The target is a cystatin domain-containing protein from Lamiales, with the sequence: MAFRKCPPPVFIILCLLVNQYSTASATTDGQNLLHFSRWRPIADLKDPKVLEISGFAVSEHNKLAKTNLKLQSVINGNMRVLGGRNYRLVISAVDGDVQNNYLALVYEKTWQHFKILTSFRKIATLA

The starting design is an 87-residue minibinder built from two helices: DIIIILFILQMLKQKIAKIIRKLVKKYRRVRDEYDYDNHHHHHHHHHRQHVREKLFKIHEMLSDALKLHRMLQRLQIKYIIILLAQA

The site follows a target helix from I13 to S37, polar around Q20, S22 and T23 and more hydrophobic around A26, G30, L33 and L34. Beside it lie strands and loops bearing target L82, Y107 and K109. All structures and binding effects here are computed, and none has been tested by experiment.

Each step makes mutations in the reference, the best binder so far. Residues belong to the binder unless marked as the target's.

Q: Is the Q14L+R52L variant likely to gain or lose affinity for the target?

A: Likely neither; predicted affinity holds, and the starting design remains the reference. Q14 hydrogen-bonds to target S22 and rests against target T23, whereas leucine only grazes them. R52 lies against target Y107, while L52 just brushes target L82. K13 also loses its hydrogen bond to target Q20. The contacts do not explain why these losses cost so little.

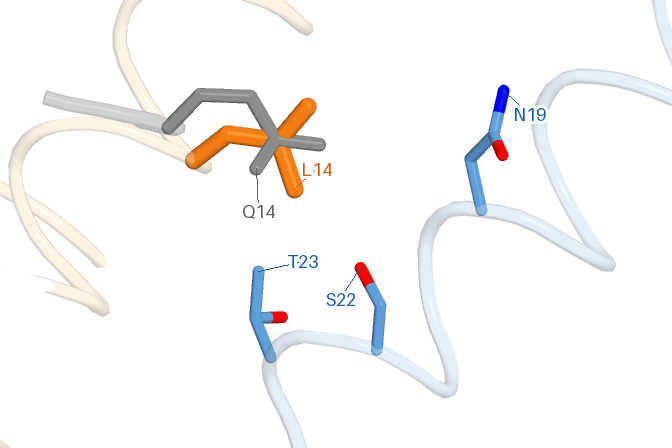
Q14L is shown near target N19, S22 and T23, with the old side chain gray, the new one orange and target residues blue. Dashes in these pictures mark polar contacts in a single prediction; a bond that most other predictions lack is treated as absent in the text.

Q: Does V24K+D35I+N38Q+H69Y leave binding intact?

A: No, it impairs predicted binding and is set aside. In the reference, V24 sits against target D29 and L33, D35 skims target W111, N38 hydrogen-bonds to target K109 and Q112, and H69 to target T23. The variant cannot be placed reliably, so its contacts are unknown. A charged lysine beside target L33 may be unfavorable, but no mutation can be singled out.

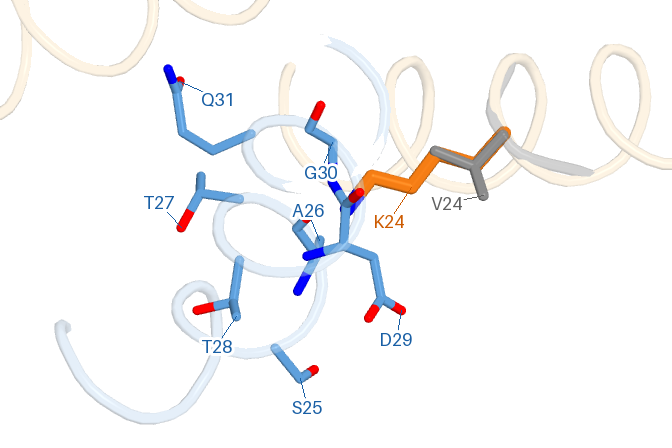
V24K is overlaid on the reference pose beside target residues S25 through Q31.

Q: With F56H+H59R, does binding to the target drop?

A: No, it is predicted to climb, and this variant becomes the reference. In the second helix, F56 leans on target L82, while H56 has no lasting partner. H59 meets target L34 and S37; R59 keeps the former but approaches the like charge of target R80.

Neither change looks helpful locally. However, the binder shifts, bringing Y34 against target L82 and giving D35 a hydrogen bond to target Y107 and a salt bridge with target K109. The benefit may come from this new seating.

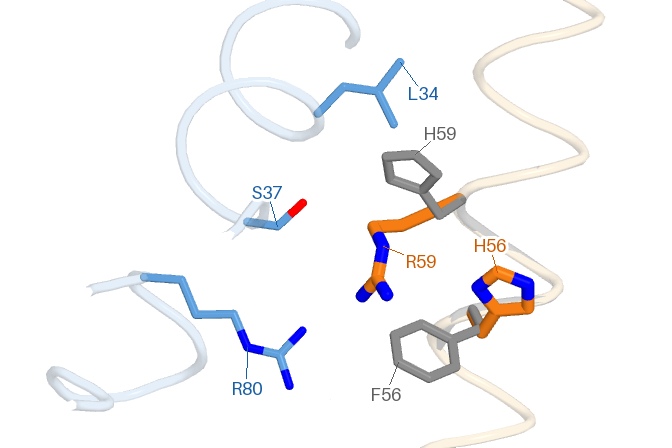
H59R and F56H appear with target L34, S37 and R80, the old binder overlaid on the new pose.

Q: Does K13D+Q14T+L66H+L84F improve complementarity at the interface?

A: No, modelled binding worsens greatly, with no dependable pose, and the reference stays. K13 and L84 make only glancing contacts in the reference, and Q14 hydrogen-bonds to target N19 and S22. L66 nestles among target T27, G30, Q31 and L34. A polar histidine ring in that snug spot is a plausible cause, though the other mutations may contribute.

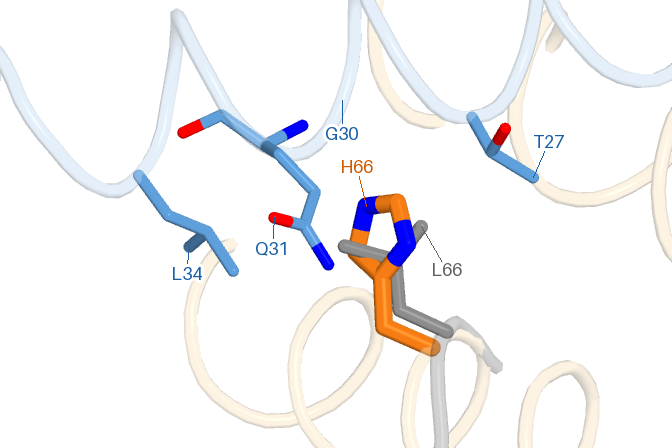
L66H is overlaid on the reference pose among target T27, G30, Q31 and L34.

Q: Should Q14E+K54E+R59E+M71K gain or lose affinity?

A: Probably neither; computed affinity is about the same, so the mutations are not kept. E14 retains the hydrogen bond to target S22 but not to target N19, and positions 54 and 71 make no steady contact before or after. E59 still touches target L34, and both it and E60 form salt bridges with target R85. The pose shifts, however, taking Y27 and Y34 off target L82 and breaking the bond from D35 to target Y107. Gains and losses may cancel.

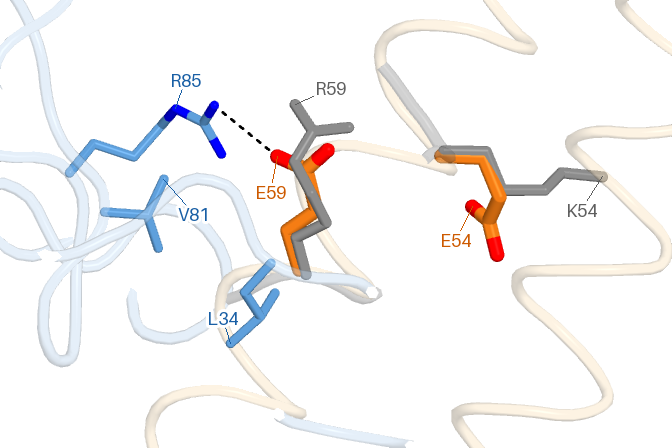
R59E and K54E appear with target L34, V81 and R85, the old binder overlaid on the new pose.

Q: Does R31F leave binding intact?

A: Yes, predicted binding is essentially untouched, and the reference stands. Phenylalanine covers target loop residues L82 and G83 just as arginine does, suggesting that this first-helix position needs no positive charge. Y34 and L55 slip off target L82, and N38 off target Y107, with no evident net cost.

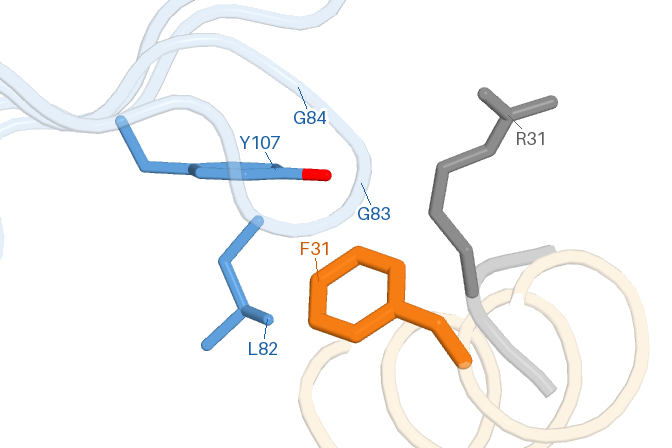
R31F is shown with target L82, G83, G84 and Y107.

Q: Does binding drop in the H41I+L62R variant?

A: Yes, it is predicted to drop sharply, and the pair is discarded. H41, in the binder's loop, rests on target I116, and L62 fits against target G30, L33 and L34. The variant has no trustworthy pose. Since glycine leaves a hollow between the target's leucines, a long, charged arginine is probably a poor fit there, although H41I is not tested separately.

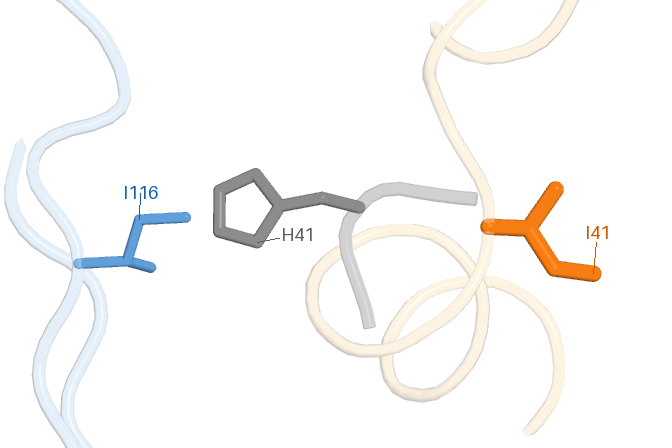
H41I is overlaid on the reference pose next to target I116.

Q: Does V24I+H39K+R59Q+Q73E improve the fit to the target?

A: No, computed binding worsens, and the reference is retained. Beforehand, V24 contacts target L33, H39 target F114 and R59 target L34, while Q73 hardly reaches target Q20. No reliable arrangement emerges afterward. Several modest contacts may be disturbed at once, but which loss matters is unresolved.

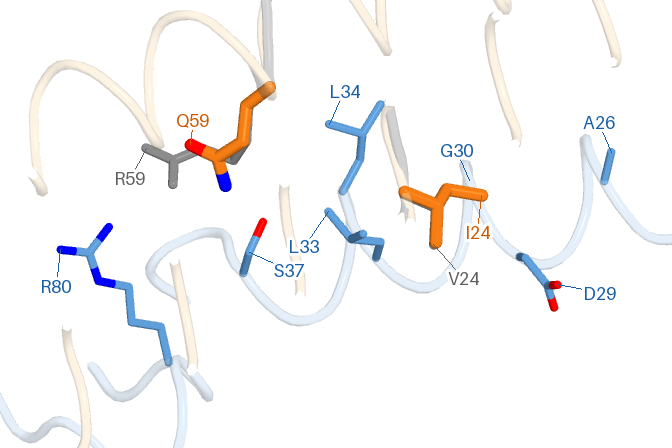
R59Q and V24I are overlaid on the reference pose near target D29, L33, L34, S37 and R80.

Q: Is R52I likely to gain or lose affinity?

A: It is predicted to gain affinity, and I52 joins the reference. R52 has no stable target contact at this stage, and isoleucine only brushes target R80, so the contacts explain little. Removing a positive charge near that arginine might help. The similar R52L brings no gain in the first step, but there it is paired with Q14L and precedes the shift in pose.

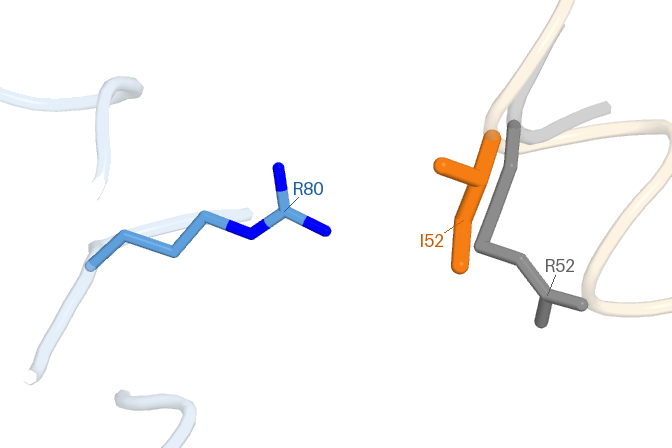
R52I is shown with target R80.

Q: Does R31N+Q73F leave binding intact?

A: Yes, and it improves modelled binding, so both mutations are carried forward. R31 lies across target L82 and G83; the shorter asparagine stays against the glycine and hydrogen-bonds to its backbone. F73 lays a broad ring against target Q20, which Q73 scarcely reaches.

Elsewhere, Y34 gains contact with target G83, and Y36 with target Y107 and I116, while hydrogen bonds from Y34 to target N86 and from D35 to target Y107 disappear. Either mutation, or both, could supply the gain.

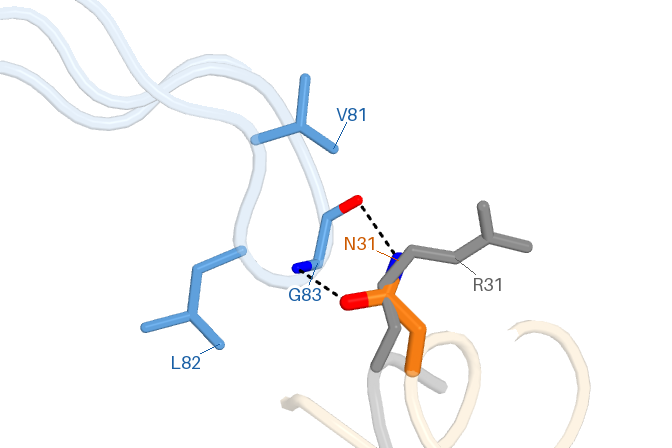
R31N is shown beside target V81, L82 and G83.

Q: With L6V+L66Y, does binding fall?

A: Yes, it falls steeply in the prediction, leaving no credible pose, and neither mutation is kept. L6 only grazes target I12, whereas L66 is enclosed by target T27, G30, Q31 and L34. Tyrosine may simply be too bulky. This echoes the variant containing L66H, although neither step changes position 66 alone.

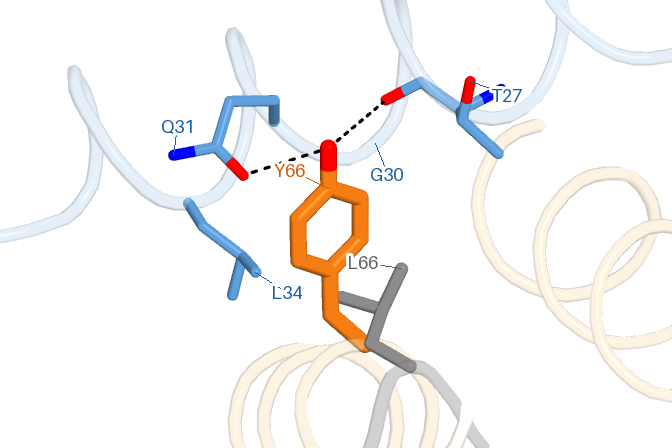
L66Y is overlaid on the reference pose among target T27, G30, Q31 and L34.

Q: Does H69Y improve complementarity with the target?

A: No, predicted binding is about unchanged, and H69 stays. Histidine hydrogen-bonds to target T23 and rests on target T27. Tyrosine, another polar ring, does both and adds a hydrogen bond to target Q20. Meanwhile Q14 loses its bond to target S22, which may offset the addition.

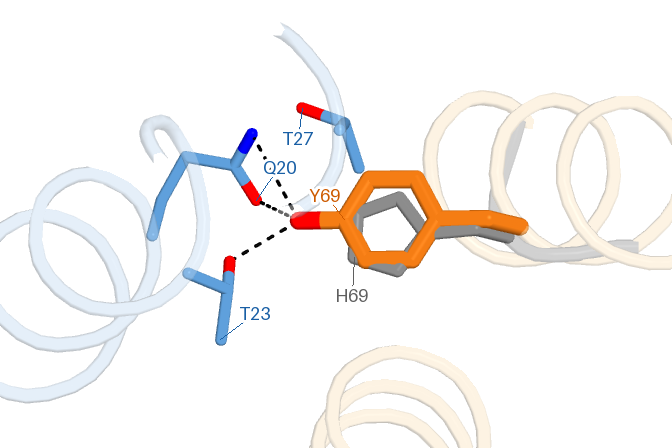
H69Y is shown with target Q20, T23 and T27.

Q: Is the R59Y variant expected to gain or lose affinity?

A: It is expected to lose a great deal, so R59 remains. Tyrosine actually touches more, adding target S37 and L82 to arginine's contact with target L34. But the binder shifts: N31 loses its hold on target G83, hydrogen bond included, and Y34 moves from target L82 to target K109. The ring seems to win local contacts at the expense of the first helix's position on the target loop.

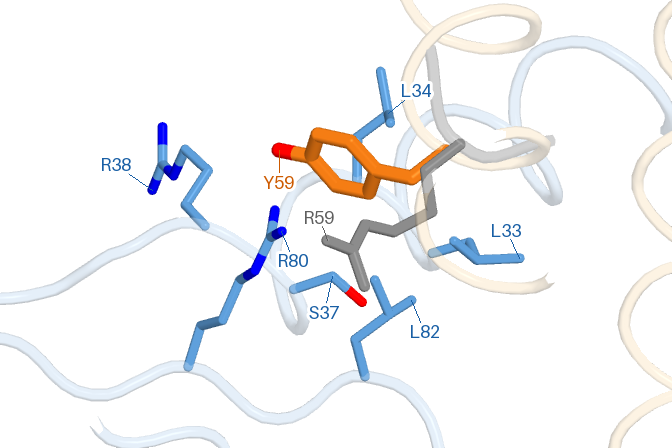
R59Y appears with target L34, S37, R80 and L82, the old binder overlaid on the new pose.

Q: Does I20D+N31L+Y36R+R70F leave binding intact?

A: No, it severely impairs computed binding and is dropped. In the reference, I20 covers target A26, N31 bonds to the backbone of target G83, Y36 lies on target Y107, I116 and T118, and R70 skims target Q31. The variant's placement is uncertain. Aspartate would put a charge against a nonpolar patch, and leucine cannot make asparagine's side-chain hydrogen bond, so several causes are plausible.

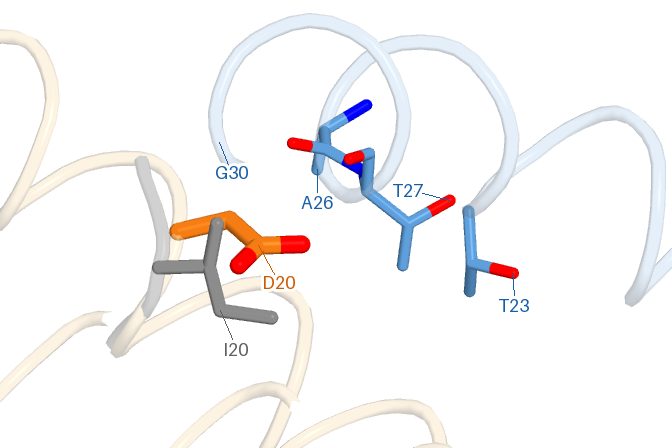
I20D is overlaid on the reference pose near target T23, A26, T27 and G30.

Q: Does binding drop with L62K+F73Y?

A: Yes, predicted binding drops heavily, no convincing pose is found, and the reference is unchanged. F73Y only adds a hydroxyl to the ring against target Q20, while L62K brings a charge to target G30, L33 and L34. Given the earlier variant containing L62R, the lysine is the likelier cause, though this remains an inference.

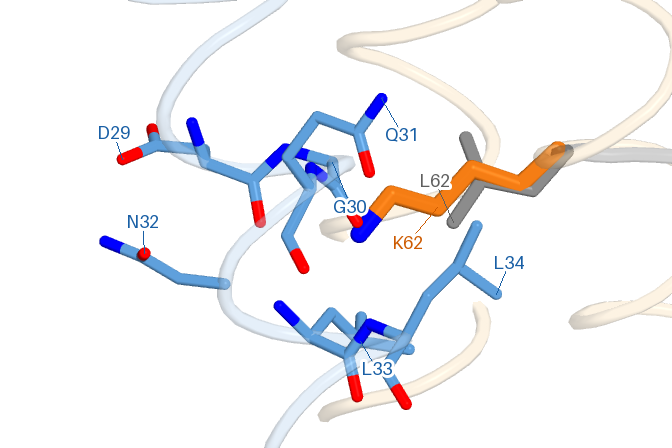
L62K is overlaid on the reference pose beside target residues D29 through L34.

Q: Does Q14E+Y27L+L55M+I77Q improve complementarity at the interface?

A: Yes, modelled binding improves, and the variant becomes the reference. E14 gives up glutamine's bond to target N19, keeps the one to target S22 and settles against target T23. L27 preserves tyrosine's contact with target L33. Flexible M55 reaches target L82, which L55 only grazes, and Q77 lightly touches target Q20 and Y21 where I77 has no steady partner.

The pose shifts, adding hydrogen bonds from Q10 to target N19 and S22 and from K13 to target Q20, while R21 loses its bond to target S22 and Y34 and Y36 shed contacts. No single mutation can claim the gain, and Q14E also appears in an earlier, neutral variant.

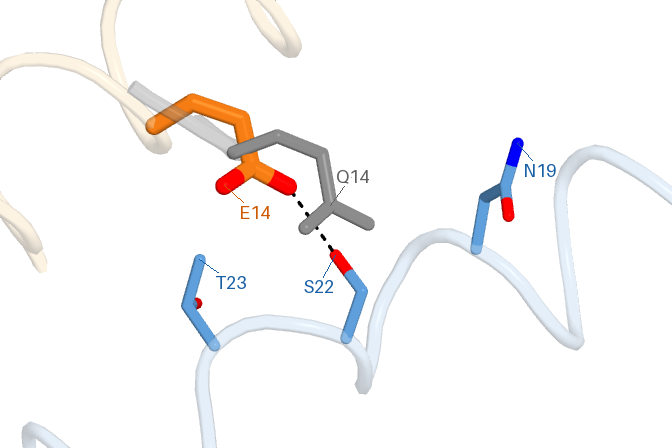
Q14E is shown with target N19, S22 and T23.

The best design overall carries Q14E+Y27L+R31N+R52I+L55M+F56H+H59R+Q73F+I77Q. It is predicted to bind far better than the start, with a confidently modelled interface, and its sequence is: DIIIILFILQMLKEKIAKIIRKLVKKLRRVNDEYDYDNHHHHHHHHHRQHVIEKMHKIREMLSDALKLHRMLFRLQQKYIIILLAQA

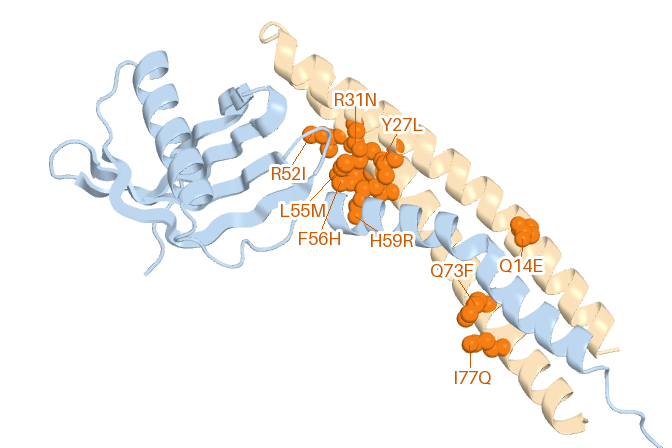
The whole final complex shows the target in pale blue and the binder in pale orange, with side chains that differ from the start as orange spheres.

The predictions favor a binder that meets the target helix with aliphatic side chains: L62 and L66 around target G30 and L34, I20 on target A26, and V24 and L27 on target L33. Along target N19 to T23, they favor hydrogen-bonding partners such as Q10, K13 and E14, a polar ring at 69, either histidine or tyrosine, and F73 against target Q20. On the neighboring loop and strands, the favored design has N31 bonded to the backbone of target G83, Y34 and M55 on target L82, and acidic D35 paired with target K109. Isoleucine is preferred over arginine at 52, and position 59 accepts arginine or, in one combination, glutamate.

The clearest thing to avoid is tyrosine at 59. Charges at 20 or 62 and rings at 66 also look unfavorable, though they are seen only alongside other mutations. Added contacts at one position are not enough, as the predictions appear to favor keeping the binder seated on both the target helix and the loop beside it.